# Designing a minibinder against a protein arginine phosphatase

A binding site that mixes aromatic side chains, carboxylates and exposed loop backbone poses a problem of chemical bookkeeping. A partner must cover the rings with nonpolar surface while leaving nearby polar groups with either water or a hydrogen-bonding partner. Here such a site belongs to the low molecular weight protein arginine phosphatase from Bacillota, and the partner is a 93-residue minibinder. All structures and binding effects below are computed estimates, with no experimental test behind them.

Target sequence: MPYIIFVCTGNTCRSVMAEAIMRREKDKLACDLEVASAGLAAVEGAGATPHVQSLLAAEGSDVYAHAARNLDENMVRRADLILVMTRQHREWLIEEFPEAAAKTYLLKEYAGIRDGDPDISDPFGGSWEKYRATLEEIKKCITNIVEKLKGGENNGNCPGL

Starting binder: MKVVFLRFDDDTKEEVVLKAAEAYKEYDIAIPVNPKNSKSFKLLVKLLKELSKNGVQAEEVDDEENAKYIIEKYKLKPVELGGLLIGVVEIPQ

Here is the predicted structure of the unmutated complex.
């Protein structure tokens, strides 16, 4: 079963959004897909931010039980694909886990989004509008990734991970 | 709820930034602000790891527009100490 991990700094905003949207959208796939999220500097056990909880509830996704966790060696070893939010995230992750270099990509680049800025900026502490825009950007990425995975094989496999 | 805003740049010494992490380790939220594409990214990483180890929720703020919004939202009155811009506020729950 393919295993995708979304990673941001705190595991309370961007990676939670990505995980939640992917969990919802993966039902369109003929294959089983394991999805998780983690942080590079998370406070273990921290909940998703209130804005994230509210926005995802409006999308039909409940993250009330989310508990932030740090990315560890076991998760890195098990992952088939690691999707980070920024170029600096990728640099940071690979410095800490060099073995992950070949399977770590920017979310926007992996989704094929080429709008001039490859990073998804952190909305933390910002306005409701900043959080909403971040969610919409992540949704576009996840939609593209799911369409990419559907187009690979139709025998119940998720090729191309 | 105790919030601290910490802005630093490529000229801020590591010692000052790490001392700030220790000084504010009992805060609930830290908002480190470091300009996007800053040469001090490794220092930002050290700061974020120290804050999270102490239970302080911290996320990088990488654009000045969002940083200005945060200063106004929390009505911060930042002061400069040793090349580090510090603003604090206590918000009732």
């Amino acid at each position: 079963m393919p295993y995708i991990i979304f990673v941001c700094t705190g595991n309370t905003c961007r990676s939670v959004m990505a995980e939640a949207i992917m969990r919802r959208e993966k039902d369109k796939l003929a294959c089983d897909l394991e999805v998780a999220s983690a942080g590079l500097a998370a406070v273990e056990g921290a909940g998703a931010t209130p804005h994230v909880q509210s926005l995802l509830a409006a999308e039909g996704s409940d993250v009330y039980a989310h508990a932030a966790r740090n990315l560890d060696e076991n998760m890195v070893r098990r992952a088939d694909l690691i999707l980070v939010m920024t170029r600096q995230h990728r640099e940071w992750l690979i410095e800490e886990f060099p073995e992950a270099a070949a399977k770590t990509y920017l979310l926007k680049e992996y989704a094929g989004i080429r709008d001039g800025d490859p990073d998804i900026s952190d909305p933390f502490g910002g306005s409701w509008e900043k959080y909403r825009a971040t969610l919409e950007e992540i949704k576009k990425c996840i939609t593209n990734i799911v369409e990419k995975l559907k187009g690979g094989e139709n025998n119940g496999n998720c090729p191309g991970l | 709820m105790k919030v601290v805003f910490l802005r630093f740049d490529d000229d801020t010494k590591e010692e000052v930034v790490l001392k700030a992490a220790e000084a504010y380790k009992e805060y609930d939220i830290a908002i480190p602000v470091n300009p996007k594409n800053s040469k001090s990214f490794k220092l930002l990483v050290k700061l974020l790891k120290e804050l999270s180890k102490n239970g302080v929720q911290a996320e990088e703020v990488d654009d000045e527009e969002n940083a200005k919004y945060i200063i106004e939202k929390y009505k911060l009155k930042p002061v400069e100490l040793g090349g580090l811009l510090i603003g604090v506020v206590e918000i009732p729950q």

At the start, the binder's second helix lays F41, V45, L48 and K49 against target W92, and K49 also forms a salt bridge with target E96. Binder I29 and E59 rest on target F124, while E60 hydrogen-bonds to target T9 and H89. From the third helix, binder Y69 and I70 cover the target loop around G125.

Mutations always refer to the binder. Each mutant is built from, and compared with, the reference, meaning the best design so far.

## 1. V56M + K73Y

Set against the reference, V56M + K73Y is predicted to bind far more weakly. In the reference, binder loop residue V56 only grazes target V43, and K73, in the third helix, grazes target G125 and G126. The mutant cannot be placed reliably on the target, so its contacts are unknown. A longer side chain or an aromatic ring may fit poorly at these margins, but the two effects cannot be separated. The starting design remains the reference.

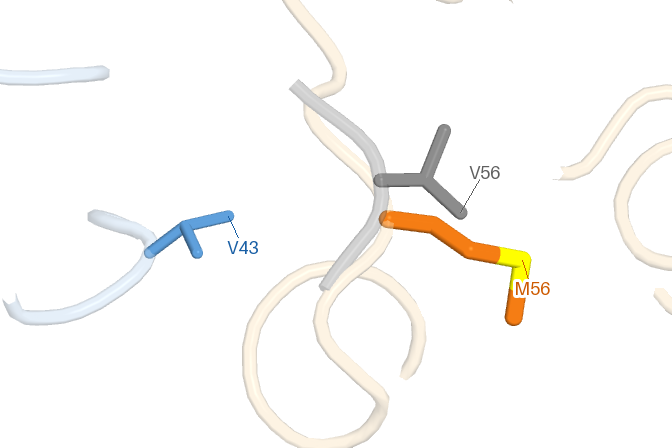
V56M near target V43, with the old side chain in gray, the new one in orange and target residues in blue. Each close-up shows one of several predicted models, with close polar atoms joined by dashes; only those that persist from model to model count as bonds in the text.

## 2. N34A

N34A gives a better predicted binder. This loop position makes no persistent target contact as either asparagine or alanine. Elsewhere, the salt bridge to target R14 passes from binder E60 to E59, and E59 loses its hydrogen bond to target T12. Removing the amide may alter how the loop settles, although the contacts do not establish a cause. N34A is carried forward.

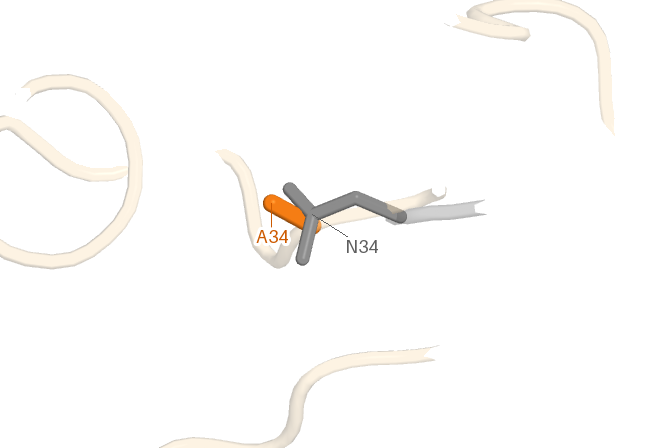
N34A, with no target residue close enough to be drawn.

## 3. I31L + E59D + E60L + K73R

Benchmarked against the reference, I31L + E59D + E60L + K73R ranks lower for predicted binding. In the second strand, L31 packs against target F124, which I31 only brushed. In the third strand, D59 keeps the salt bridge to target R14 but hydrogen-bonds to target T9 instead of the G10 backbone. R73, like the lysine before it, hardly reaches the target.

The clearest chemical loss is at binder position 60, where leucine cannot reproduce glutamate's hydrogen bonds to target T9 and H89. That plausibly contributes, though four simultaneous mutations prevent a firm assignment. None is kept.

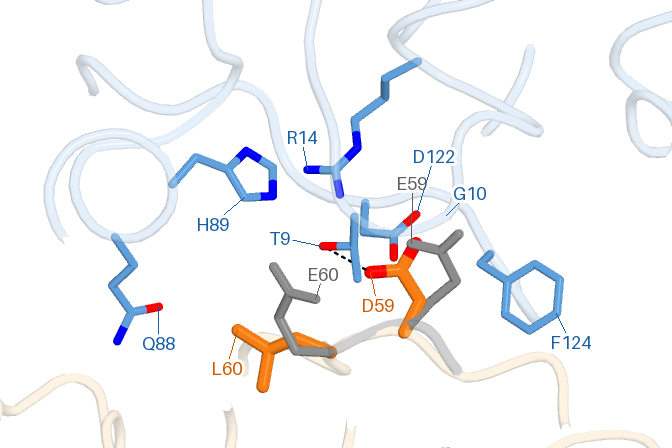
E59D and E60L among target T9, G10, R14, Q88, H89, D122 and F124.

## 4. I70L

I70L is a predicted loss for binding. Both isomers pack from the third helix against target G125, so the local contact looks unchanged. Farther away, binder E59 loses its hydrogen bond to the target G10 backbone and cedes target R14 to E60, while binder F41 loses contact with target E91. Moving a methyl branch may shift the seating of this design. The reference keeps isoleucine.

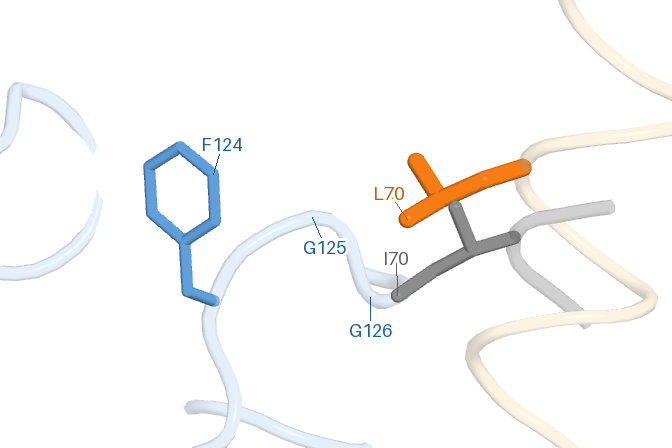
I70L beside target F124, G125 and G126.

## 5. A30V + S38K

The expectation from modeling is that A30V + S38K weakens binding. Position 30, in the second strand, has no lasting target contact before or after. Position 38, in the second helix, only skims target E91, and lysine forms no salt bridge there despite its complementary charge. Binder Q57 gains packing on target F124, and E59 a hydrogen bond to target T12, so the contacts leave the decline unexplained. The pair is discarded.

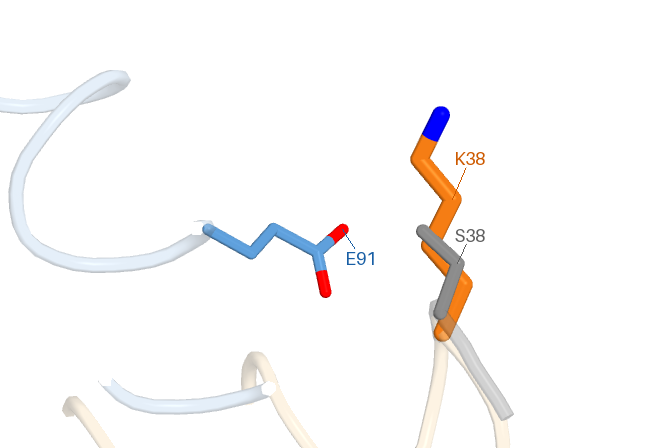
S38K beside target E91.

## 6. S38K + L44M

Relative to the reference, S38K + L44M is predicted to bind more tightly. This time binder K38 does form a salt bridge with target E91, although binder F41 loses its packing on that residue. Position 44, in the same helix, stays out of steady contact as leucine or methionine.

A long cationic side chain suits this acidic target helix. Yet S38K also appears in mutant 5, so the result seems to depend on its partner mutation and cannot be credited to lysine alone. Both mutations enter the reference.

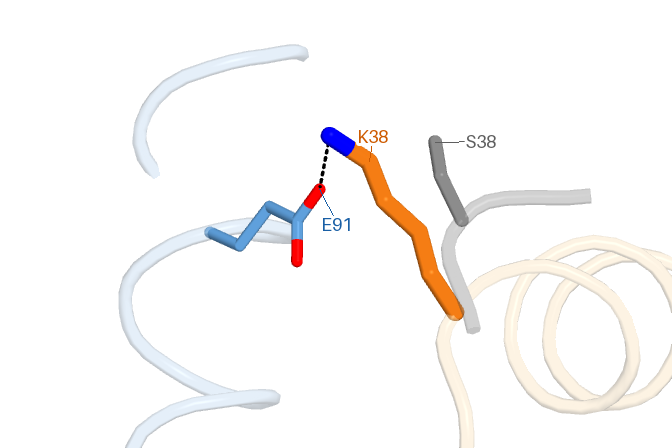
S38K and the neighboring target residue E91.

## 7. A21V + I70L

A21V + I70L gives a much worse predicted binder. Position 21, in the first helix, makes no sustained contact with the target as either residue. L70 packs against target G125 just as I70 does, but neighboring binder Y69 loses its packing on target G126. That small change hardly explains so large a decline, and the bulkier valine may also disturb the binder's internal packing. The reference is unchanged.

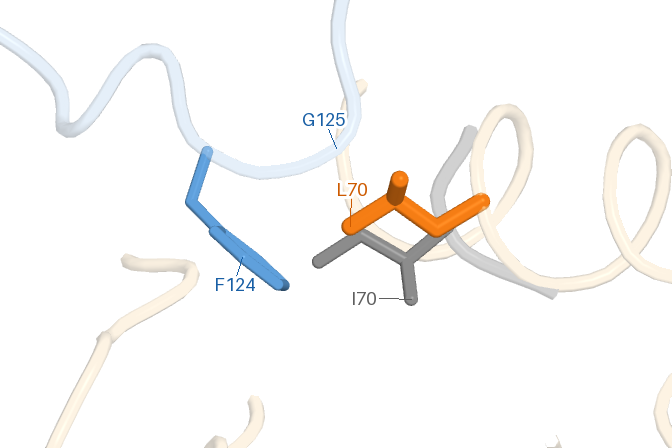
I70L near target F124 and G125, with the old binder laid onto the new pose.

## 8. V45Q + K49Y + Q57M + Y69T

Measured by predicted binding, V45Q + K49Y + Q57M + Y69T ranks far below the reference. No dependable pose emerges, but the original contacts show what is at stake. In the second helix, binder V45 and K49 cover target W92, and K49 pairs with target E96. Glutamine puts an amide in place of nonpolar packing, while tyrosine removes the charge.

Binder Q57, in the third strand, packs against target V43 and A46, and Y69, in the third helix, against target G126 and S127. With all four contacts altered, no single mutation can be blamed, and none is retained.

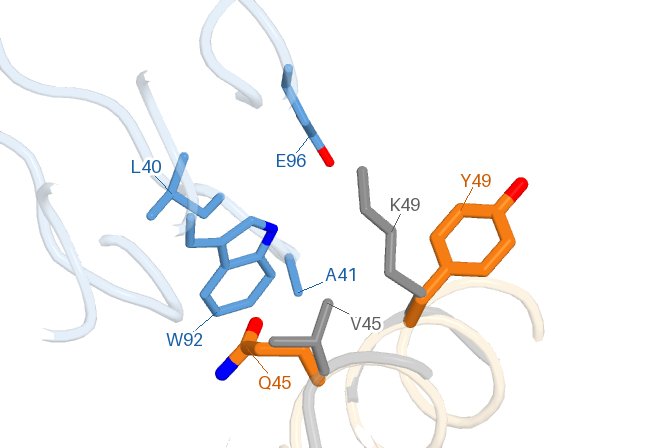
V45Q and K49Y near target L40, A41, W92 and E96, with the mutant laid onto the earlier design's pose.

## 9. R7Q

R7Q is a computed loss for binding. Neither residue at this first-strand position holds a target contact, yet the interface shifts. Binder K49 gains a hydrogen bond to the target L40 backbone, and E60 a backbone hydrogen bond to target D122. Meanwhile, binder L48, Q57 and E59 lose packing on target T9, V43 and D122, respectively. The effect is presumably indirect, and R7 stays.

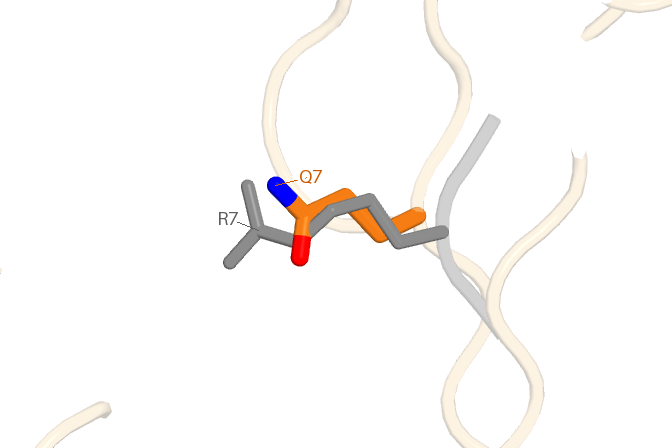
R7Q, with the old binder laid onto the new pose and no target residue close enough to be drawn.

## 10. Q57L + E59M

The models suggest that Q57L + E59M weakens binding. Both positions lie in the third strand. L57 keeps contact with target V43 but loses A46. M59 still packs against target F124, but gives up glutamate's salt bridge to target R14, its hydrogen bond to the G10 backbone and its packing on T9 and D122.

Methionine does remove a negative charge from beside target D122, and binder E60 picks up R14. Those compensations appear insufficient, suggesting that this polar region is poorly served by a more hydrophobic strand. Neither mutation is kept.

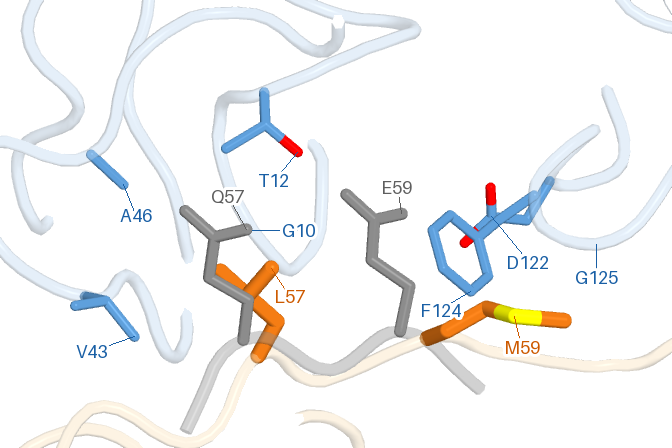
E59M and Q57L among target G10, T12, V43, A46, D122, F124 and G125.

## 11. K36F + K49Y + G55M + E59V

Compared with the reference, K36F + K49Y + G55M + E59V is expected to bind far more weakly, and its position on the target is uncertain. Three mutations remove charges that pair binder K36, K49 and E59 with target D119, E96 and R14, respectively. The fourth adds bulk at a loop glycine that just reaches target V43. Losing the loop residue K36 should relieve repulsion from target R87, but the combined cost of lost ion pairs and added bulk may be greater. The reference stands.

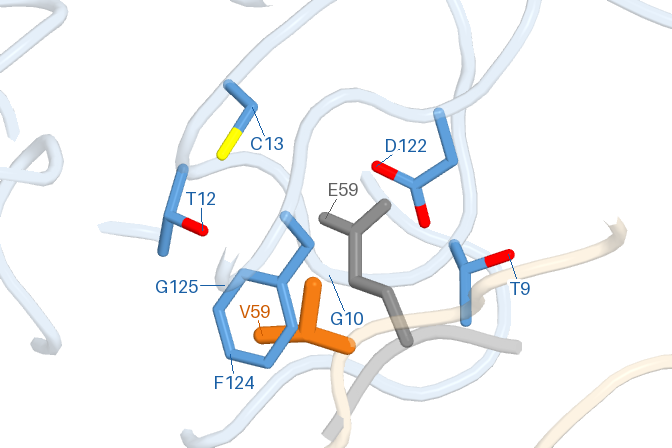
E59V near target T9, G10, T12, C13, D122, F124 and G125, with the mutant laid onto the earlier design's pose.

## 12. A30V + I70L

A30V + I70L makes a much poorer binder by prediction. V30 loses alanine's faint contact with target F124, while L70 maintains packing on target G125. Binder F41 regains target E91, but L48, Q57 and E59 lose packing on target T9, V43 and D122. Each mutation has already appeared in a lower-ranked mutant, though these contacts do not account for the size of the drop. Both are set aside.

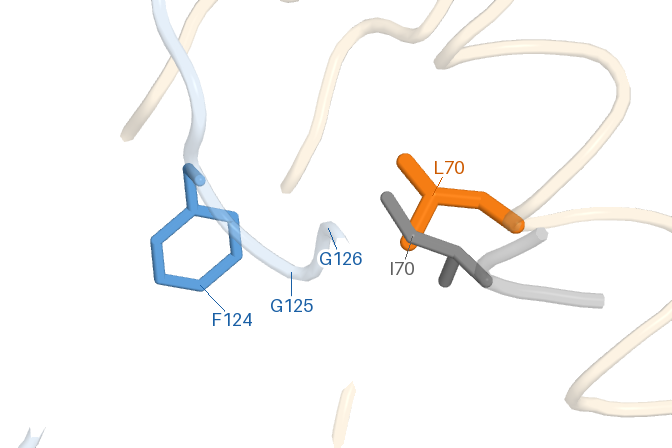
I70L next to target F124, G125 and G126.

## 13. N37P + Q57N

Benchmarked against the reference, N37P + Q57N ranks far lower for predicted binding. Loop position 37 only brushes target Q88 with either residue. N57, one methylene shorter than glutamine, trades packing on target V43 and A46 for glancing contacts with those residues and T12. Binder E59 gains a hydrogen bond to target T12, and E60 a salt bridge to target R14. Shorter reach and a proline-constrained backbone are both possible causes of the decline. The pair is not adopted.

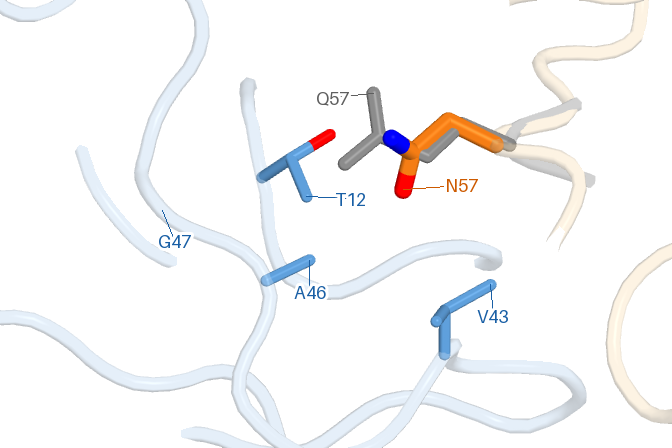
Q57N near target T12, V43, A46 and G47.

## 14. A21V + I31V + P32A + I70L

A21V + I31V + P32A + I70L is a predicted gain for binding. V31 packs against target F124, which I31 does not steadily contact in the reference. Positions 21 and 32 remain out of contact, and L70 still covers target G125. The binder P35 backbone now hydrogen-bonds to target Q88, binder K49 bonds to the target L40 backbone, and F41 packs against target E91. Lost are the salt bridge from binder D63 to target K130 and the packing of binder L48 and Q57 on target T9 and V43.

Mutant 7 carries A21V + I70L on the same reference, so adding I31V + P32A reverses the outcome. Replacing proline restores a backbone NH and some freedom to the second strand, which may let valine settle against the ring. The two contributions remain unseparated. All four mutations are carried forward.

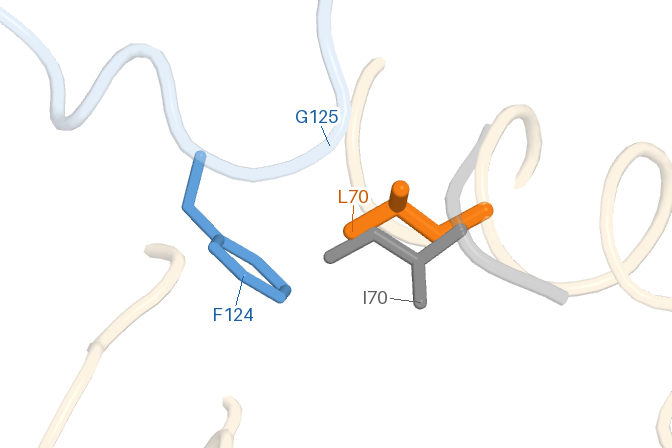
I70L near target F124 and G125, with the old binder laid onto the new pose.

## 15. K38Y + K49Y + E59L + N66W

The expectation is that K38Y + K49Y + E59L + N66W greatly weakens binding. The calculation yields no trustworthy pose. In the present reference, binder K38 only grazes target E95, and N66, in the third helix, grazes target D122 and K130. Binder E59 packs against target D122 and F124, while K49 engages target L40, W92 and E96.

Bulky, uncharged replacements probably suit these largely polar surroundings poorly. All three mutants containing K49Y lack a reliable pose, which casts suspicion on it without isolating it. The reference is retained.

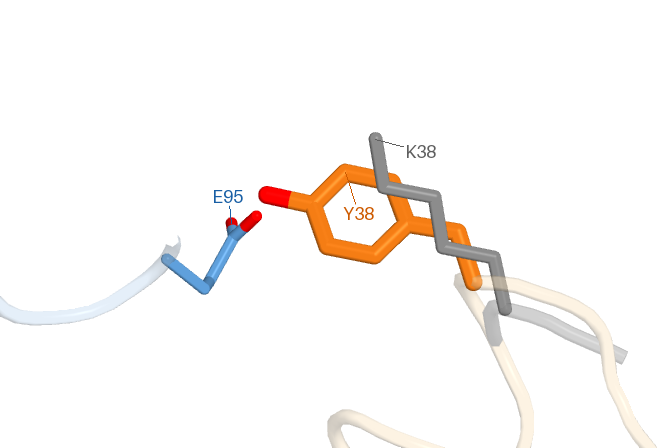
K38Y near target E95, with the mutant laid onto the earlier design's pose.

## 16. R7Q

The R7Q mutant and the reference are predicted to bind about equally. Position 7 again makes no steady contact with the target. The same mutation is unfavorable in mutant 9, so its indirect effect seems to depend on the surrounding sequence. With no clear gain, R7 remains.

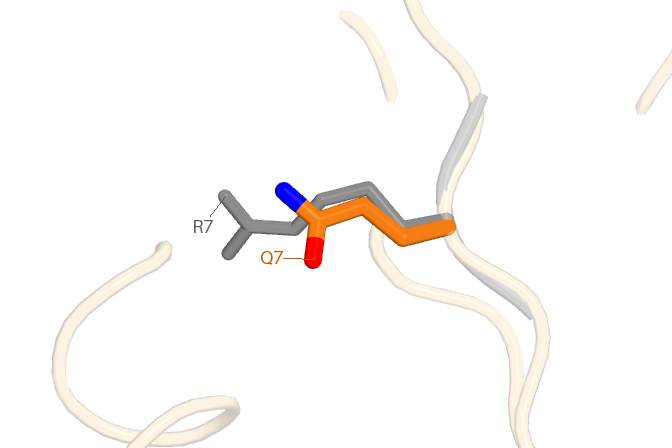
R7Q, with no target residue near enough to be drawn.

## What the target asks of a binder

The best design is mutant 14, which carries A21V + I31V + P32A + N34A + S38K + L44M + I70L. Its modeled interface is confident, and its predicted binding is far better than that of the starting design.

Final binder: MKVVFLRFDDDTKEEVVLKAVEAYKEYDIAVAVAPKNKKSFKLMVKLLKELSKNGVQAEEVDDEENAKYLIEKYKLKPVELGGLLIGVVEIPQ

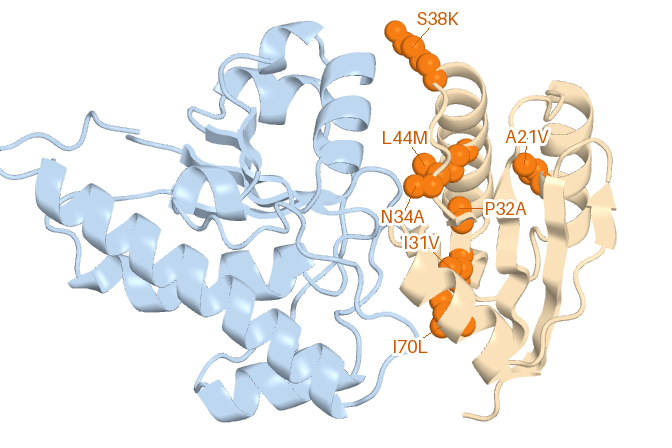
The whole final complex, with the target in pale blue, the binder in pale orange and side chains that differ from the start as orange spheres.

The predictions favor nonpolar cover for the target's two exposed rings. Binder F41, V45, L48 and the aliphatic stem of K49 lie against target W92, while the branched side chains of I29 and V31 meet target F124. Binder L70 covers target G125, although leucine there is favored only alongside the second-strand mutations.

Around these patches, the predictions favor polar groups with enough reach. Binder K42 and K49 pair with target E95 and E96, and K49 and K73 hydrogen-bond to the target backbone at L40 and G125. Binder E60 hydrogen-bonds to target T9 and H89. Glutamate also persists at binder position 59, packing against target F124 despite the nearby negative charge of target D122.

The predictions disfavor mutants that replace K49 with tyrosine, make E59 or E60 hydrophobic, replace Q57, or add aromatic bulk at the polar rim, although each of these was tested only in combination. What they favor is keeping the aromatic packing and its polar border intact, and judging small changes in the supporting loops, strands and helices within the sequence that will carry them.